Substitutions in a minibinder against an SCP2 domain-containing protein

The target was an SCP2 domain-containing protein from Alphaproteobacteria, or possibly one domain of it. Its largely helical site combined a nonpolar surface rich in alanine and methionine with several lysines and arginines.

Target sequence: MTAARHAYASPGWCDAMRAILTALVDRHRHDFPDADFRMCEVVTAVPPDGGTVVLAARITGESVEFFDTEIDADVVVRGDHDAMLPAARLNRRRATPEENAAQAVHAMAMAKAGRVSMQGDMGKAPKPLLRVLAEMHDQLADITL

Starting binder sequence: FEKVFLAMKLFVKKEAYNKVFKAYEEFLRLKKEYGKEAADELMRQFAKKAFEILENYDDKEQAKVLVVNMYFDDEYDEDKEN

Co-folded model of the target and the binder:
């Protein structure tokens, strides 16, 4: 049985992201009881209307809370939809080293062109939370059009 | 770390690549010496060093992308070990 696929940053995709992260945090939060990590992703030029979608979360050892607006976050990633889509679509665990390297090169090109930017420090997330974020990414990639 | 070093070979100046690779070898040596309990702090130290090297030889925003990839490569490499 195949999970429904959603266009990147669409309402359905955002619902999926929230559900996946909530389920992963619920399962693994005992591994990061002292965590307080805030992250924010801002996607611009989202089809069809060219609007902006904000994906923000605060993750603690108790729960995850989501926000529709930008928050003061430990990590903020910004970019236009088309610049961010190749990363969002690639399951990193299943991809070959060459496919992952090609995506990293693309992301570097987008960063140099000013189409993607990052602020903050991923090192603020405890290691078990980084595992959750990596798994969330890969599960989302599998359902991203 | 095979993924991120492959990307650096394609995009980063050779001097930066070599310096980051030396820092990576030291990170691996220290992890072996001090073990699992130190791994998180050692990874943060390596990431900081790698960023300092990369931003001196290349674009600051590109350096950020590479360091984020290093954190995730560290996770995937640990999964293989476990």
């Amino acid at each position: 049985m195949t999970a429904a696929r959603h266009a990147y940053a669409s309402p359905g995709w955002c619902d999926a992201m929230r559900a996946i992260l909530t389920a992963l945090v619920d399962r693994h939060r005992h591994d990061f009881p002292d965590a307080d990590f805030r992250m924010c992703e801002v996607v611009t030029a989202v089809p069809p209307d060219g609007g902006t979608v904000v994906l923000a979360a605060r993750i603690t050892g108790e729960s995850v809370e989501f926000f529709d607006t930008e928050i003061d976050a430990d990590v903020v990633v910004r970019g236009d939809h088309d610049a961010m889509l190749p990363a969002a679509r690639l399951n990193r665990r299943r991809a070959t080293p060459e496919e992952n390297a090609a995506q990293a090169v693309h992301a570097m090109a987008m960063a140099k062109a000013g189409r993607v930017s990052m602020q903050g420090d991923m090192g603020k997330a405890p290691k078990p939370l980084l595992r959750v974020l990596a798994e969330m990414h890969d599960q989302l990639a599998d359902i991203t059009l | 770390f095979e993924k991120v070093f492959l990307a650096m070979k394609l995009f980063v100046k050779k001097e930066a690549y070599n310096k980051v690779f030396k820092a990576y070898e030291e990170f691996l040596r220290l992890k072996k010496e001090y073990g699992k309990e130190a791994a998180d702090e050692l990874m943060r130290q390596f990431a900081k060093k790698a960023f300092e090297i990369l931003e001196n030889y290349d674009d600051k925003e590109q350096a950020k992308v590479l360091v984020v990839n290093m954190y995730f490569d560290d996770e995937y490499d640990e999964d293989k070990e476990n």

The 82-residue binder placed helix 1 along target P97 to M108, and helix 3 against target G123 and K127. Helix 4 ran across target M108, M118 and M122 to a basic patch comprising R92, R93, K127 and R131. Throughout, residues numbered above 82 belong to the target, and all others to the binder.

All structures and effects were computational predictions, and none was confirmed by experiment. Each step was made on, and compared with, the best design up to that point, called the template.

Step 1. E75->V replaced a helix 4 glutamate that lay against target L130 and formed salt bridges with K127 and R131. The substitution was computed to be strongly favorable, and the variant became the template. Valine gave up both bridges but still touched L130 and R131, while binder F72 also reached L130. A compact nonpolar group may have suited this spot better than a carboxylate, especially with neighboring acids available to pair with the basic residues.

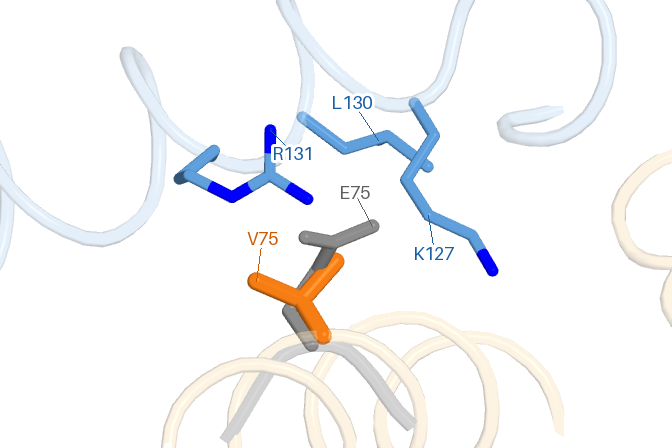
E75->V is shown with target K127, L130 and R131, with the old side chain in gray, the new one in orange and target residues in blue. These views use one predicted model apiece and draw its polar contacts as dashes; the text follows the consensus of the predictions, so the two can differ.

Step 2. D59->W altered a loop residue that only grazed target K112. This was computed to be unfavorable and was not retained. Tryptophan found no stable partner, and hydrogen bonds from binder K64 to the M118 backbone and from Y76 to D138 disappeared. The bulky ring may have shifted the interface without contributing to it.

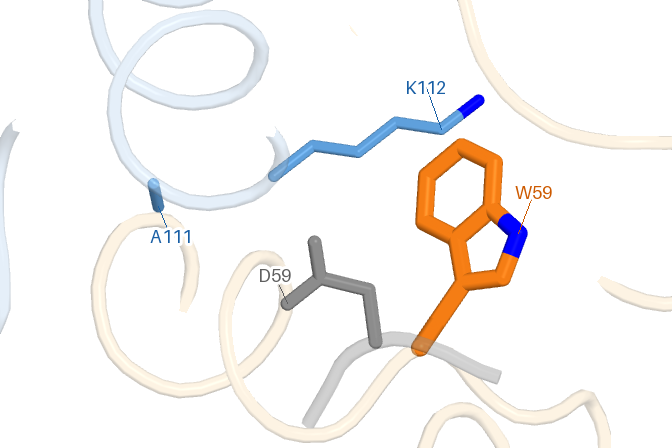
D59->W is shown beside target A111 and K112.

Step 3. K3->S/F11->T shortened two helix 1 side chains, of which K3 had touched target P97 and N100, and F11 had covered V105, M108 and A109. The pair was computed to be strongly unfavorable, leaving the template unchanged. The binder could no longer be placed reliably. Reduced helix 1 packing was a possible cause, although this step did not separate the substitutions.

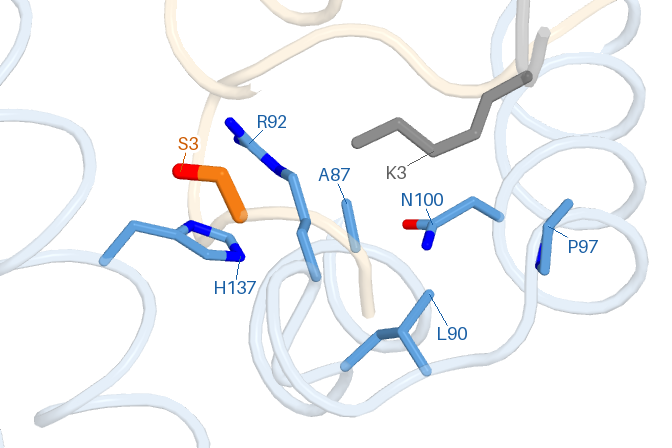
K3->S is overlaid on the template's pose with target A87, L90, R92, P97, N100 and H137.

Step 4. In helix 4, L66->D/E78->Q changed a leucine resting on target M108 and a glutamate paired with K127 and R131. Computed to be strongly unfavorable, the variant was set aside. No dependable binding geometry emerged. Placing a charge against methionine was probably costly, but neutralizing E78 could also have contributed.

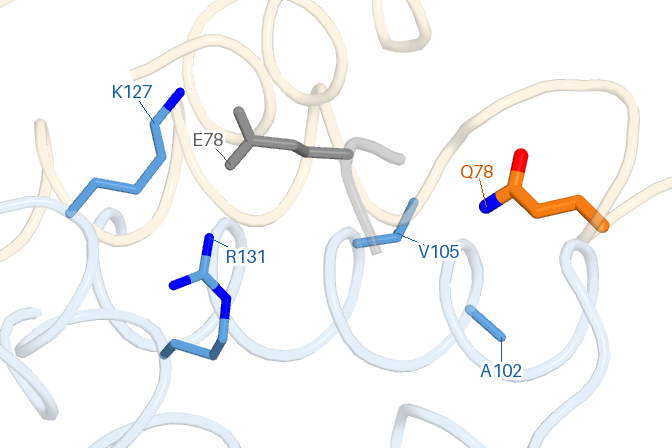
E78->Q is overlaid on the template's pose with target A102, V105, K127 and R131.

Step 5. F11->T/F72->W replaced the helix 1 phenylalanine on target V105, M108 and A109 and the helix 4 phenylalanine on M122, L130, L133 and A134. The combination was computed to be favorable, and both substitutions were carried forward. T11 kept V105 and M108, W72 added R92 to the former contacts, and binder Y76 gained a hydrogen bond to the A134 backbone. These additions may have helped, but neither substitution could be credited alone. Position 11 evidently did not require a ring in this setting.

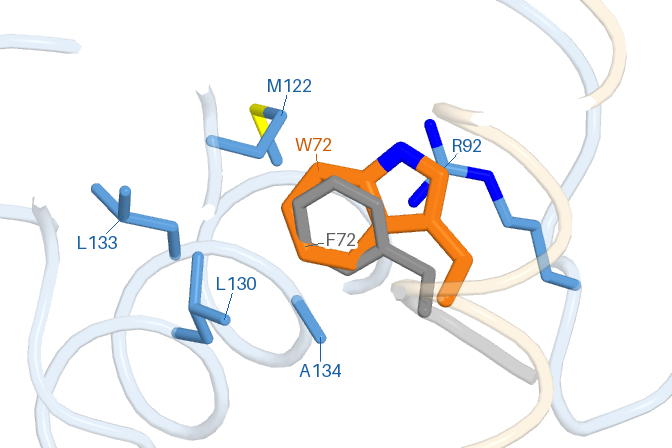
F72->W is shown among target R92, M122, L130, L133 and A134.

Step 6. Q62->D/K64->Q affected the start of helix 4. Q62 had lain against target M108 and K112 and hydrogen-bonded to the M108 backbone, while K64 had bonded to the M118 backbone. The effect was computed to be strongly unfavorable, and the template stood. Q64 preserved its backbone bond, whereas D62 exchanged its hold on M108 for a salt bridge with K112, and helix 1 lost some packing. New charge pairs apparently could not offset these losses, though the substitutions were not tested separately.

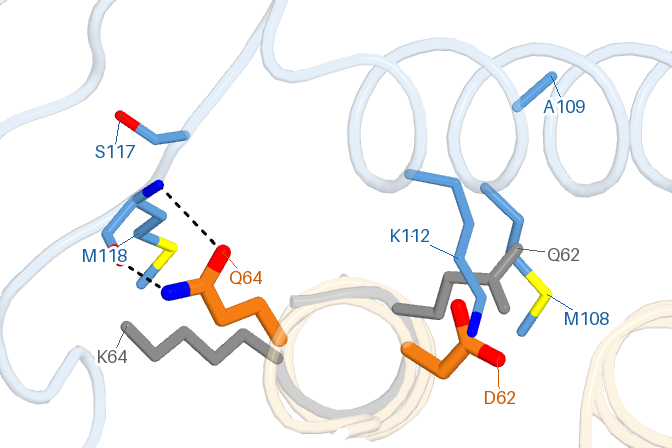
Q62->D/K64->Q is shown with target M108, A109, K112, S117 and M118.

Step 7. K3->S alone shortened the helix 1 lysine, which in this template touched target N100. It was computed to be strongly unfavorable and was not adopted. The binder's placement was too uncertain to assign contacts. In this background, the long lysine side chain may have helped to seat helix 1.

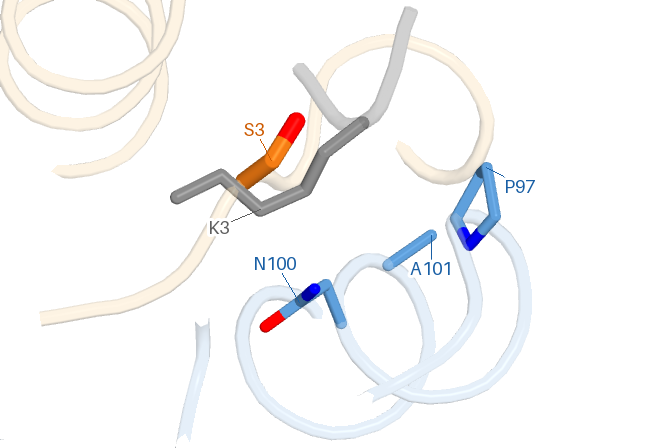
K3->S is overlaid on the template's pose with target P97, N100 and A101.

Step 8. E61->L/N69->V made two helix 4 positions nonpolar, where E61 had contacted target A111 and N69 had only brushed A104. Together they were computed to be strongly unfavorable, so neither was kept. Without a trustworthy model of the complex, contacts offered no explanation. The loss of polar groups or valine's modest helix propensity might have been responsible.

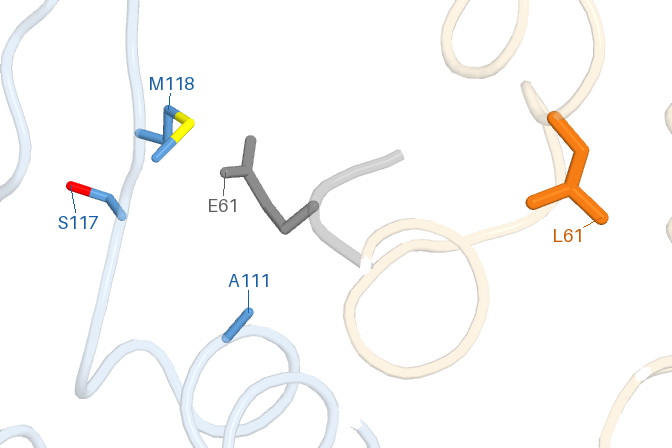
E61->L is overlaid on the template's pose with target A111, S117 and M118.

Step 9. K3->S/D58->I changed the lysine on target N100 together with a loop aspartate that had no persistent target contact. This variant was computed to be favorable and became the template. S3 touched P97 and N100 and hydrogen-bonded to the P97 backbone. I58 only skimmed M108, but nearby binder E61 moved from A111 to S117 and bonded to the M118 backbone. Comparison with step 7 showed that D58->I made the difference when S3 was present, perhaps by reshaping the loop leading into helix 4.

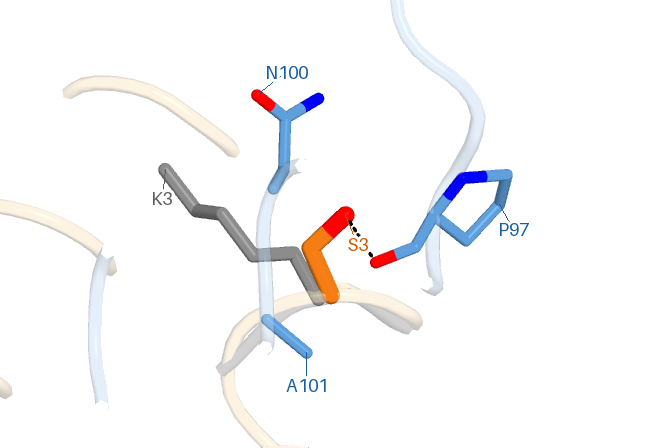
K3->S is shown with target P97, N100 and A101.

Step 10. K14->E reversed the charge of a helix 2 residue that did not steadily engage the target. The reversal was computed to be essentially neutral, and K14 stayed. Glutamate likewise found no partner, presumably because the position lay outside the interface.

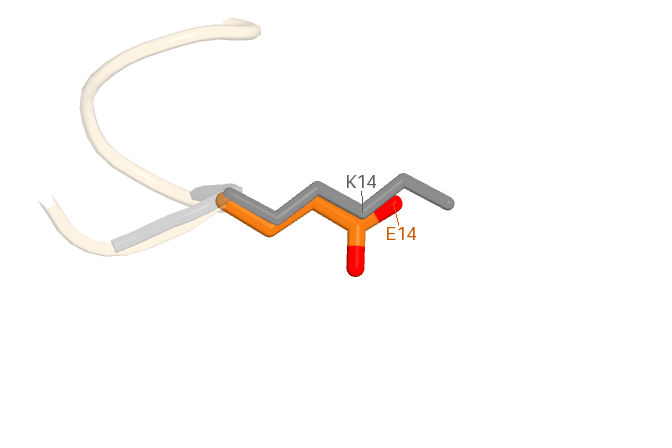
K14->E is shown with no target residue near enough to draw.

Step 11. T11->S/D74->S replaced the helix 1 threonine on target V105 and M108 and a helix 4 aspartate paired with K127. Little change was computed, and the template was retained. S11 touched only M108, while S74 held K127 through a hydrogen bond. Partial preservation of both interactions may have sufficed.

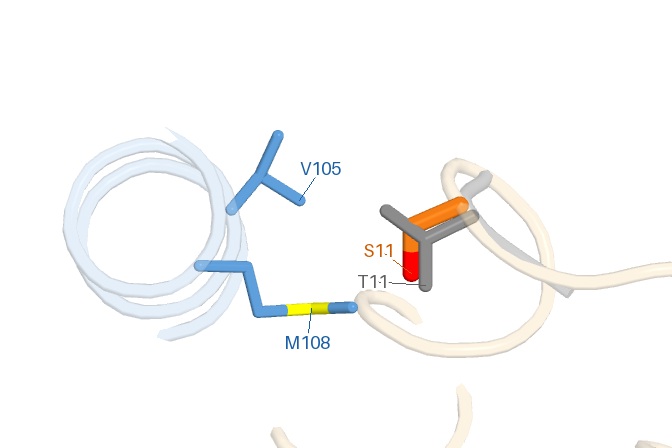
T11->S is shown beside target V105 and M108.

Step 12. W72->Q removed the helix 4 ring that spanned target R92, M122, L130, L133 and A134. The substitution was computed to be about neutral and was not carried forward. Glutamine contacted only R92, to which it hydrogen-bonded. That bond may have compensated for the lost packing, or the ring may have contributed less than its contacts suggested.

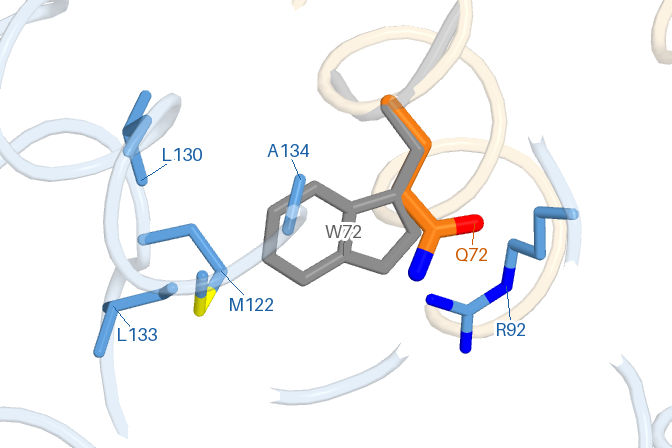
W72->Q is shown among target R92, M122, L130, L133 and A134.

Step 13. E78->D shortened a helix 4 acid that bridged target K127 and R131. No appreciable difference was computed, so E78 remained. Aspartate paired with K127 alone. The bridge to R131 was perhaps dispensable because binder D79 also engaged that arginine.

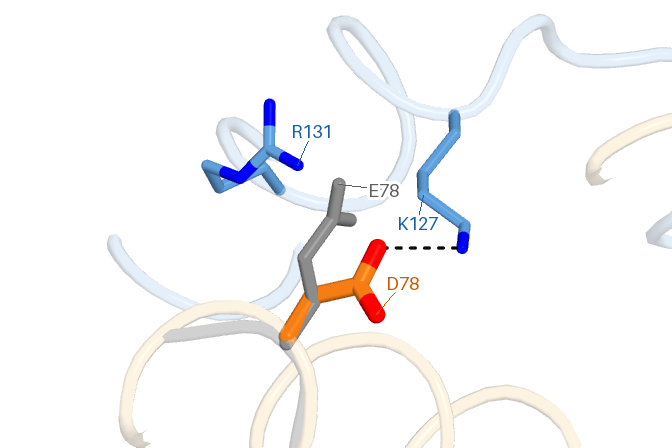
E78->D is shown with target K127 and R131.

Step 14. E2->F/Y71->H replaced a helix 1 glutamate lying on target P97, near the similarly charged E98, and a helix 4 tyrosine covering M122, G123 and L130. The pair was computed to be strongly unfavorable and was dropped. The prediction did not settle on a credible arrangement. Any relief of repulsion may have been outweighed by weaker packing at position 71 or a poor fit of F2.

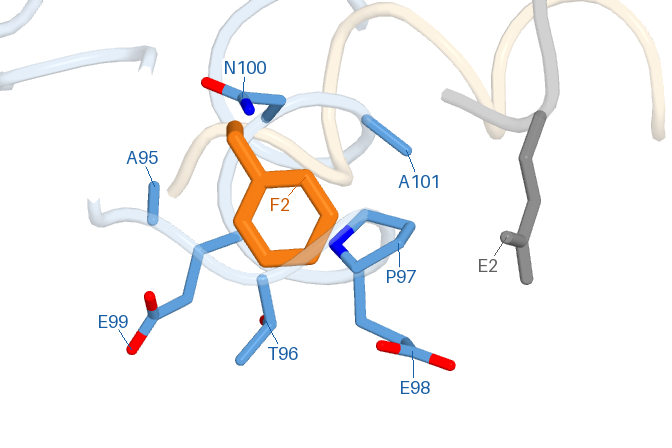
E2->F is overlaid on the template's pose with target A95 through A101.

Step 15. R44->H/D79->T changed a helix 3 arginine hydrogen-bonded to the target G123 backbone and a helix 4 aspartate bridging R93 and R131. The computed effect was roughly neutral, and the template was kept. H44 still touched G123 without the bond, and T79 hydrogen-bonded to R93. These remaining contacts appeared to be adequate.

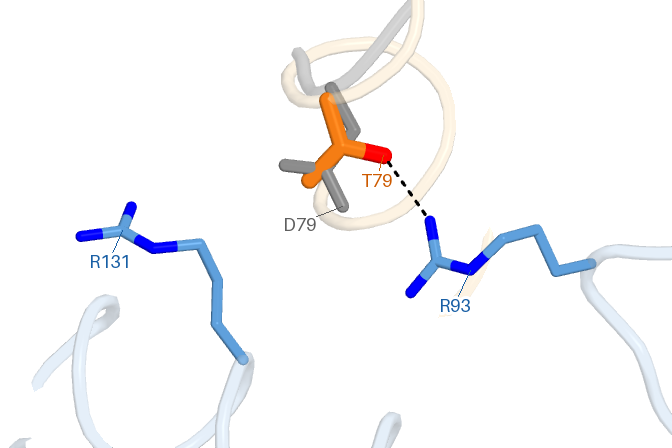
D79->T is shown with target R93 and R131.

Step 16. L6->F/D74->E enlarged a helix 1 leucine on target P97 and E98 and the helix 4 aspartate paired with K127. Computed to be neither favorable nor unfavorable, the pair was not adopted. Both new residues kept their predecessors' partners, suggesting room for larger side chains of similar character.

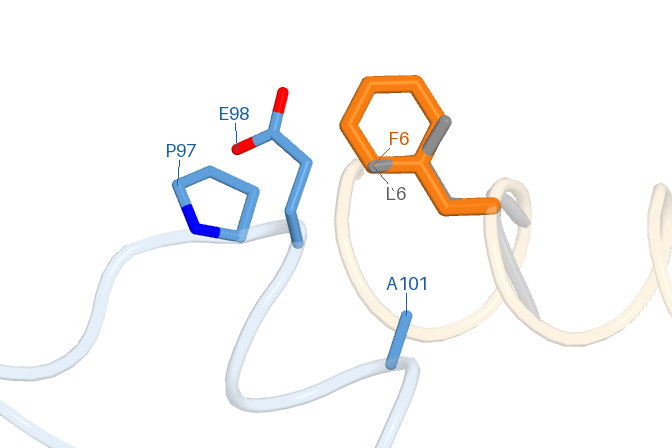
L6->F is shown beside target P97, E98 and A101.

The best design overall was that of step 9, carrying K3->S/F11->T/D58->I/F72->W/E75->V. Relative to the starting binder, it was computed to be strongly favorable, and its interface was predicted with confidence.

Final binder sequence: FESVFLAMKLTVKKEAYNKVFKAYEEFLRLKKEYGKEAADELMRQFAKKAFEILENYIDKEQAKVLVVNMYWDDVYDEDKEN

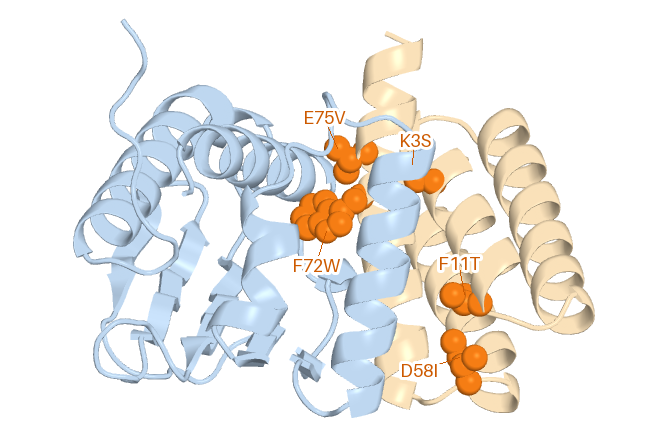
The final complex is shown with the target in pale blue, the binder in pale orange and side chains differing from the start as orange spheres.

Against this target, the predictions favored an interface carried mainly by binder helix 4. The clearest preference was for compact, nonpolar valine over glutamate at position 75, beside target L130 and R131. They also favored keeping Q62 and K64 as hydrogen-bond donors to the target backbone, nonpolar L66 on M108, aromatic Y71 on M122, and polar E61 and N69, although this evidence came entirely from paired substitutions. On helix 1, position 3 accommodated lysine, whereas serine was favored only alongside isoleucine at loop position 58.

The predictions were more permissive elsewhere, accepting leucine or phenylalanine at binder position 6, threonine or serine at 11, and tryptophan or glutamine at 72. Acids at 74, 78 and 79 complemented the target's basic patch, yet individual salt bridges could be lost with little computed effect. The changes to avoid were tryptophan at 59, serine at 3 without I58 and, less certainly, phenylalanine at 2, histidine at 71, nonpolar residues at 61 and 69, and aspartate at 62 or 66 facing target M108.